# Minibinder substitutions against a putative adenylate kinase

The target is a putative adenylate kinase from Hadesarchaea archaeon.

Target sequence: MCWGQKGGGAEREGQGIREKGGRSHRNPRHPPLDGRGNGKHDRPEQGQTLKRLVIAVTGTPGTGKTSFALELSKKIGGRLIRLNELVERERAYTEEGGERVVKLREMIRAVGRILKETEGPVVIEGHLSHFLPTRYLSHVVVLRTHPKLLEKRLRERGYPEGKVEDNVEAEALDLILWEAVQRHGEKVYEIDTSKRRNTVSLFLQALEKGTRLPPGKVRWLEEYLNLKERAGRRKT

Starting binder sequence: MKKRSKEEEEELEYYKKFYEKLKSSKIEFSPKEKKALFYLKQILDQASSEKNPEFFKYYLQLAEKFSILLEFLLKQRKKKKK

Folding the sequences together gives this model.
Amino acid sequence: MCWGQKGGGAEREGQGIREKGGRSHRNPRHPPLDGRGNGKHDRPEQGQTLKRLVIAVTGTPGTGKTSFALELSKKIGGRLIRLNELVERERAYTEEGGERVVKLREMIRAVGRILKETEGPVVIEGHLSHFLPTRYLSHVVVLRTHPKLLEKRLRERGYPEGKVEDNVEAEALDLILWEAVQRHGEKVYEIDTSKRRNTVSLFLQALEKGTRLPPGKVRWLEEYLNLKERAGRRKT
Amino acid sequence: MKKRSKEEEEELEYYKKFYEKLKSSKIEFSPKEKKALFYLKQILDQASSEKNPEFFKYYLQLAEKFSILLEFLLKQRKKKKK
């Protein structure tokens, strides 16, 4: 279920509009941050010179966030925070129209408390993790999945057909990727999980080499629209 | 800060004109079409103010996607039988 699609958290209908009206967030706060802390020898500033890895793993439901985040947390020796579990434990939600709507400020505060209490790397998994303040995060991984595969997975999870359609369309339109880029800019890494193996290794190699995985490599829209047109014909 | 290419500027202007043509039309848009128009406007504003050429190109891709979606939705409405 996509808690951010309607009435989620900070803005119930719009997204990004309120934030754009207040401050400009087009550019990343501090672009060239590597995942290796504060560079090799430049430790003069403070303990936070570690540039601790705090990696958000986001994407449309069904893109493989849980598997990616679990493997990543193991490989970097980091703590795994699963946002849906955190929100449940902290009761950071309201009930609206039979749906749970995340209280975004309460979620953000809960994450902040964990980050203060945690010394090592952290992986934060959830389809709302890209709404965390960019100052919390060193990297934002946005997982992408082909519309046909996503549709199959969401049906297998028992999503109602309307929600399956909404999530597949959101993925084809890059909505989570766009939301992530707006907030985090150059911290965003786009990774297609549809056919690839070793996607966690791909991400870690990019971090080690200082290479980027910029947005815009994946394009599903035309294929998705062809699928919708074909389905519409069959119903006649 | 890199200069936008002539082709990229023309592409941005094309999507802006597309948006304005739809916005000024007498079409009574569906809720989904209204939402797509709203997103397209935001994307165009972002592209217009974006100084990073990598993200400028990304926003052009998004503008194209929402333009394609809008054309698809409007075409489907005309094909619908009564």

All structures and effects on binding described here were predicted by computation, and none was measured.

## Glu50 to Lys

Changing Glu50 to Lys, in the binder loop before helix 3, was disfavored by the calculation. Neither side chain made lasting contact with the target. Nearby, however, binder Asn52 lost its hydrogen bond to target Glu186, and binder Glu54 left target Arg212 and Pro214 and sat near the similarly charged Glu186. The charge reversal may have acted indirectly by unsettling this polar patch. The starting design remained the running best.

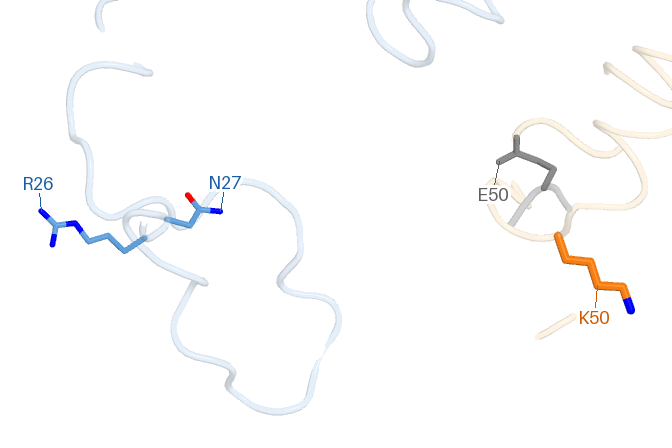
Glu50 to Lys with target Arg26 and Asn27, showing the old side chain in gray, the new one in orange and target residues in blue. In every panel, a dashed line is a polar contact in that particular model; the text counts only contacts that most of the models share.

## Gln76 to Met

Gln76 to Met, in binder helix 3, was predicted to be harmless. Gln had only grazed target Glu229, whereas Met rested against it, and binder Glu54 lost contact with target Pro214. A nonpolar side chain probably had little to gain beside an acidic residue. The substitution was not kept.

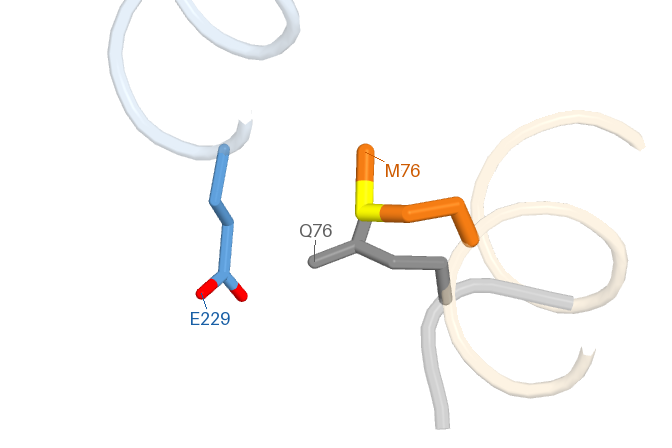
Gln76 to Met with target Glu229.

## Gln61 to Ser

The calculation was indifferent to Gln61 to Ser, also in helix 3. Gln had brushed target Gly216 and Ser brushed target Arg219, so neither appeared to contribute much. The running best was unchanged.

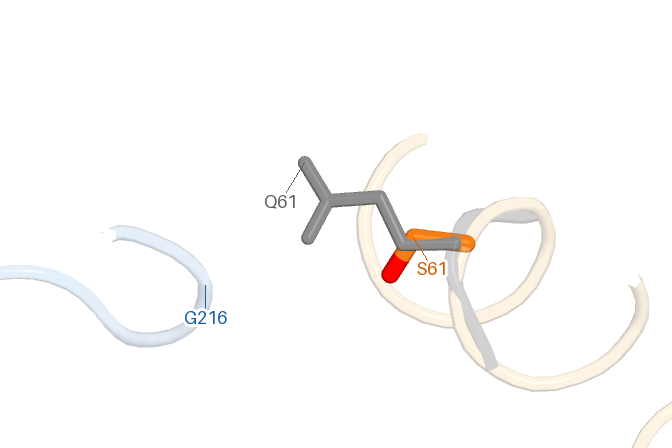
Gln61 to Ser with target Gly216.

## Phe55 to Ile

Phe55 to Ile, early in helix 3, was favored by the calculation. Phe had lain against target Val181, Gly185, Glu186 and Pro215, and Ile retained only Val181 and Gly185. Binder Asn52 now nestled against target Glu186 and binder Gln61 against target Gly216, while binder Tyr58 gave up its hydrogen bond to the backbone of target Trp178. The compact, branched side chain may have let its neighbors settle more closely. This mutant became the running best.

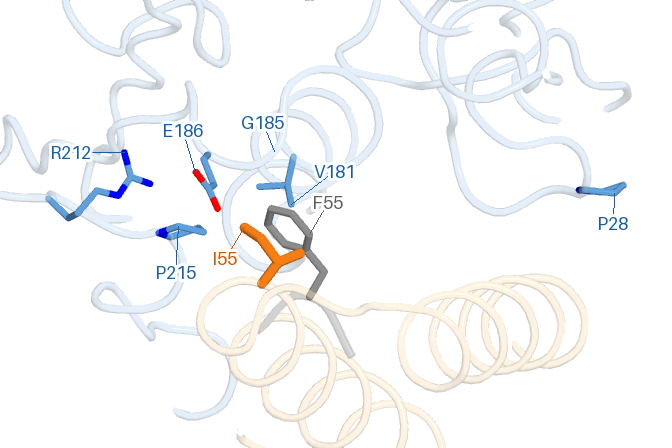
Phe55 to Ile with target residues including Val181, Gly185, Glu186 and Pro215.

## Ile55 to His and Tyr58 to Ile

Together, Ile55 to His and Tyr58 to Ile in helix 3 were expected to hurt badly. The mutant could not be placed reliably on the target, so its contacts were unknown. In the running best, Ile55 had covered target Val181 and Gly185. Tyr58 had hydrogen-bonded to target Asp174 while lying against Leu177, Val181, Pro215 and Gly216.

His is more polar than Ile, and Ile lacks the reach and hydroxyl of Tyr, so either substitution could have spoiled this largely nonpolar patch. Both were discarded.

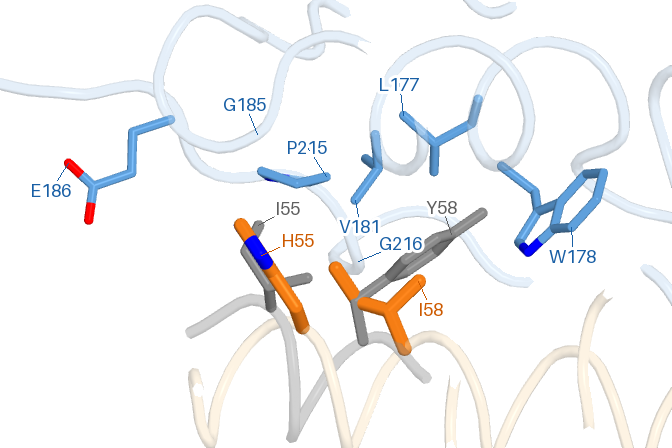
Ile55 to His and Tyr58 to Ile with target residues including Leu177, Val181, Gly185 and Pro215.

## Tyr39 to Leu and Phe72 to Val

Tyr39 to Leu in helix 2, combined with Phe72 to Val in helix 3, was predicted to be harmful. Leu39 stayed on target Trp178 and Val72 on target Leu225. Binder Leu39 and Ala36 also reached target Trp3, and binder Ile55 reached target Pro215. The retained and added contacts did not explain the decline, although smaller side chains may have covered the same partners less fully. Neither substitution was kept.

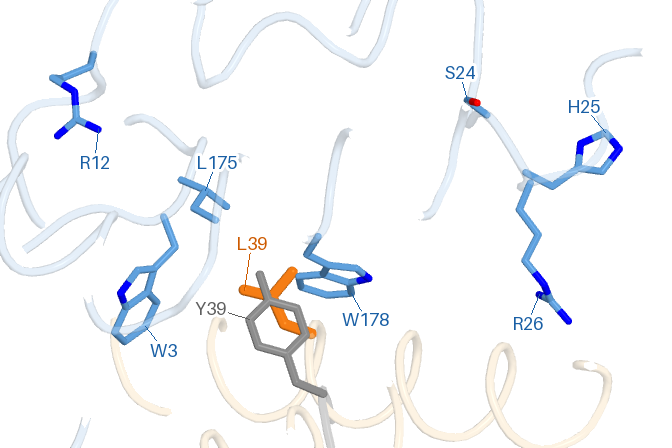
Tyr39 to Leu with target residues including Trp3, Leu175 and Trp178.

## Phe72 to Gln and Lys79 to Met

The calculation disfavored Phe72 to Gln paired with Lys79 to Met, both late in helix 3. Polar Gln only skimmed target Leu225, where Phe had rested, and uncharged Met could not maintain the salt bridge from Lys79 to target Glu229. The binder also shifted on the target. Either loss could have been responsible, and the running best stood.

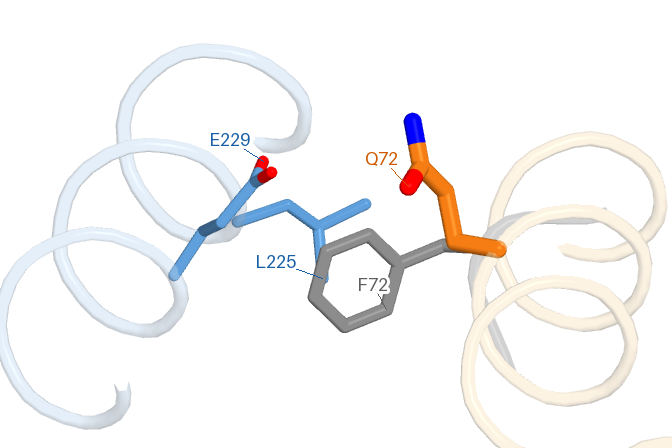
Phe72 to Gln with target Leu225 and Glu229.

## Tyr39 to Pro and Gln46 to Tyr

Tyr39 to Pro and Gln46 to Tyr, made together in helix 2, were expected to hurt. Pro39 still touched target Trp178. Gln46 had both hydrogen-bonded to that Trp and lain against it, but Tyr46 kept only the contact with target Gln182. The binder moved, and its Lys32 lost a salt bridge to target Glu169. Proline may have distorted the helix, though its effect could not be separated from the lost hydrogen bond. The pair was dropped.

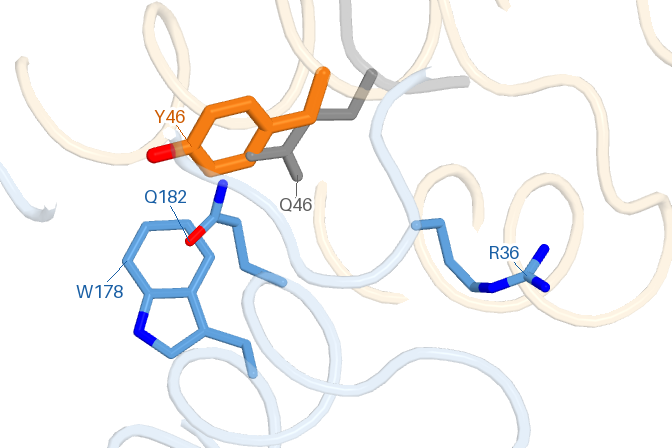
Gln46 to Tyr with target Arg36, Trp178 and Gln182.

## Lys32 to Arg

Lys32 to Arg, in helix 2, was predicted to be neutral. Arg preserved the salt bridge to target Glu169 and avoided the close approach that Lys made to positively charged target Lys228. Either basic side chain seemed adequate, and the running best retained Lys.

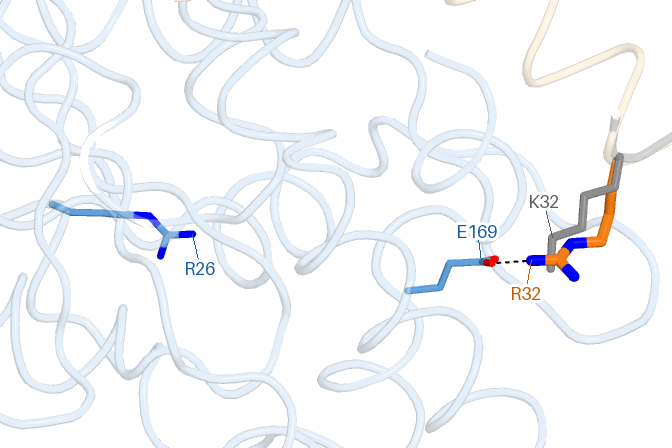
Lys32 to Arg with target Arg26 and Glu169.

## Glu8 to Gln and Leu69 to Phe

Glu8 to Gln in helix 1, together with Leu69 to Phe in helix 3, was predicted to be helpful. Residue 8 had no persistent target contact in either form. Leu69 had touched only target Leu173, whereas Phe spanned Glu169, Leu173 and Leu225. Binder Lys65 gained contact with target Arg219, and binder Phe66 with target Leu175. Binder Lys32 no longer approached target Lys228, and binder Gln61 left target Gly216.

The ring plausibly filled the space between the target leucines, but neither substitution was tested alone. Both were carried into the new running best.

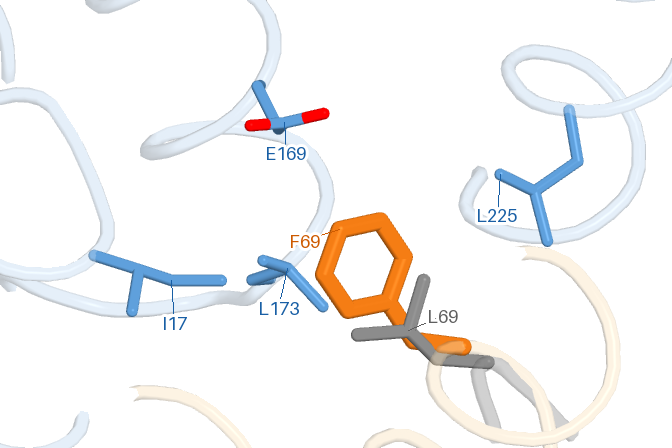
Leu69 to Phe with target Ile17, Glu169, Leu173 and Leu225.

## Arg77 to His

Arg77 to His, late in helix 3, was expected neither to help nor to hurt. Neither residue engaged the target. Binder Lys79 no longer sat near positively charged target Arg233, to no evident benefit. The substitution was not adopted.

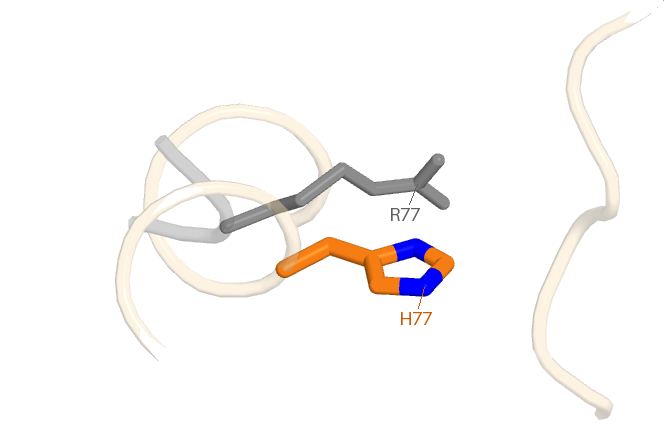
Arg77 to His, with no target residue near enough to draw.

## Phe72 to Tyr

Phe72 to Tyr, in helix 3, was predicted to be harmless. The ring remained against target Leu225 and Lys228, which suggested that the added hydroxyl was easily accommodated. Small gains elsewhere, including a hydrogen bond from binder Gln76 to target Glu229, brought no overall advantage. The running best kept Phe.

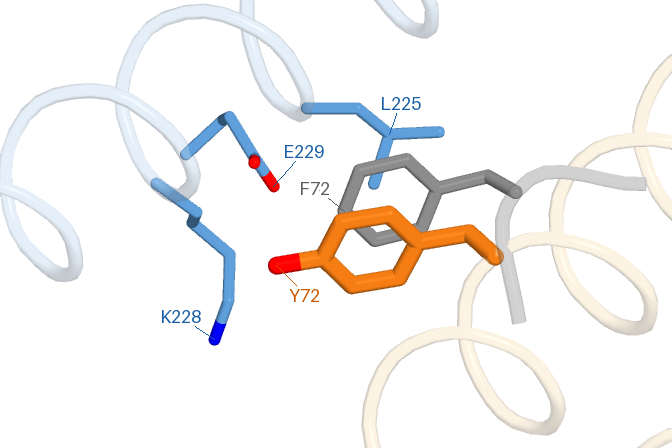
Phe72 to Tyr with target Leu225, Lys228 and Glu229.

## Ser24 to Asn and Tyr39 to Asn

Ser24 to Asn in helix 1, with Tyr39 to Asn in helix 2, made no real difference in the calculation. Residue 24 had no regular target partner before or after. Asn39 stayed on target Trp178, but both it and binder Phe66 lost contact with target Leu175. A ring at position 39 thus seemed dispensable in this background, hinting that the earlier Leu and Pro mutants suffered from their accompanying substitutions or from features particular to those residues. Neither change was kept.

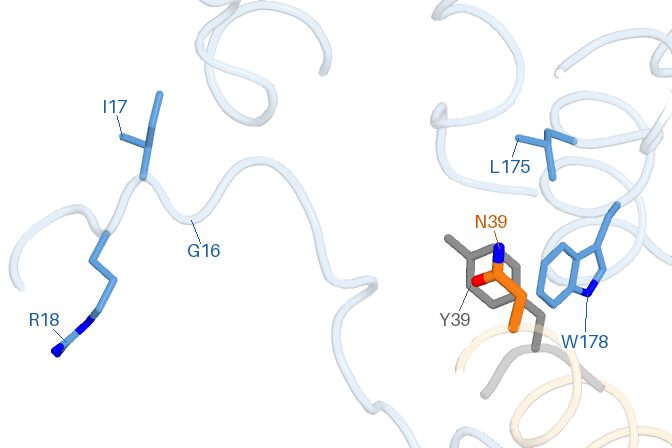
Tyr39 to Asn with target residues including Leu175 and Trp178.

## Phe72 to Tyr and Lys75 to Arg

Phe72 to Tyr combined with Lys75 to Arg, both in helix 3, was predicted to be neutral. Tyr again lay against target Leu225 and Lys228. Arg75, like Lys, made only glancing contact with target Glu229, so its longer reach apparently added nothing. The running best was unchanged.

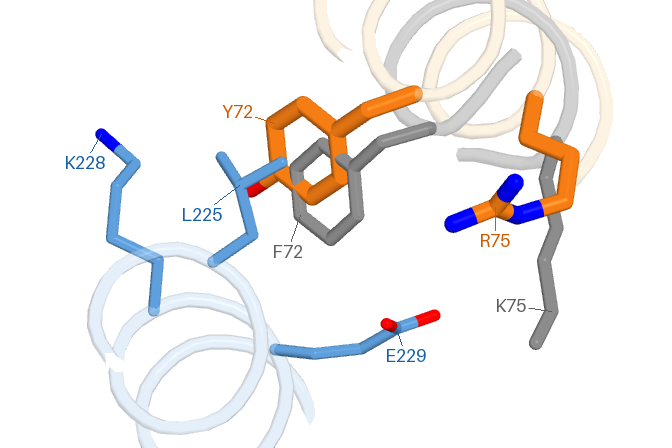
Phe72 to Tyr and Lys75 to Arg with target Leu225, Lys228 and Glu229.

## Ser30 to Thr

Ser30 to Thr, in the loop before helix 2, was neither favored nor disfavored by the calculation. Neither small hydroxyl residue held a target contact. Binder Phe66 slipped off target Leu175 and binder Lys79 moved away from target Arg233, with no net effect. Ser was retained.

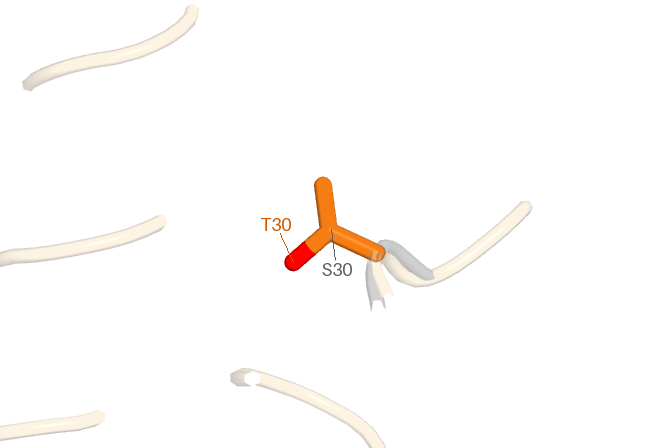
Ser30 to Thr, with the old binder overlaid on the new pose and no target residue near enough to draw.

## What the predictions favored at this target

The overall best design carried Glu8 to Gln, Phe55 to Ile and Leu69 to Phe. It was predicted to bind better than the starting design, with a confidently modelled interface.

Final binder sequence: MKKRSKEQEEELEYYKKFYEKLKSSKIEFSPKEKKALFYLKQILDQASSEKNPEIFKYYLQLAEKFSIFLEFLLKQRKKKKK

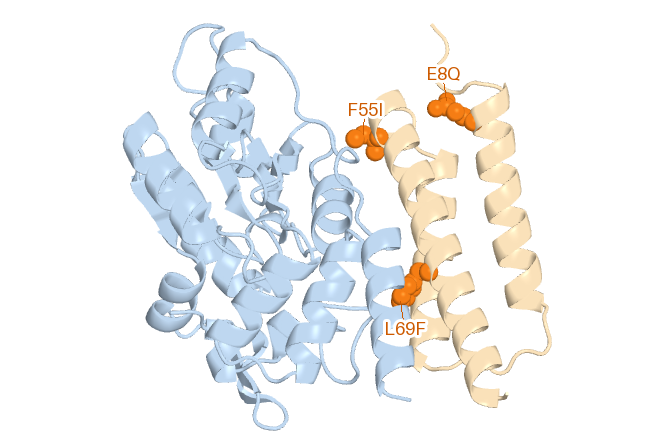
The final complex, with the target in pale blue, the binder in pale orange and side chains that differ from the start as orange spheres.

The predictions favored nonpolar coverage along binder helix 3. Compact Ile55 suited target Val181 and Gly185 better than Phe did, beside a Tyr58 that lay on target Leu177 and Pro215 and hydrogen-bonded to Asp174. Phe69 bridged target Leu173 and Leu225, although its predicted benefit was seen only alongside Gln8. Position 72 accepted Phe or Tyr against target Leu225. Binder Leu62, Phe66 and Ile68 completed this face but were never varied.

Target Trp178 was surrounded by binder Tyr39, Gln42, Ile43, Leu62 and the hydrogen-bonding Gln46, with position 39 also tolerating Asn. Complementary charges lined the interface: binder Lys or Arg at 32 met target Glu169, Glu54 met Arg212, Glu64 met Arg219, Lys65 met Asp174 and Lys79 met Glu229.

The calculation argued most strongly against combining His55 with Ile58. It also disfavored Lys50, and the pairs Leu39 with Val72, Gln72 with Met79, and Pro39 with Tyr46, without showing which member of each pair was responsible. The substitutions tried at peripheral binder positions 24, 30, 61, 75, 76 and 77 offered no predicted gain.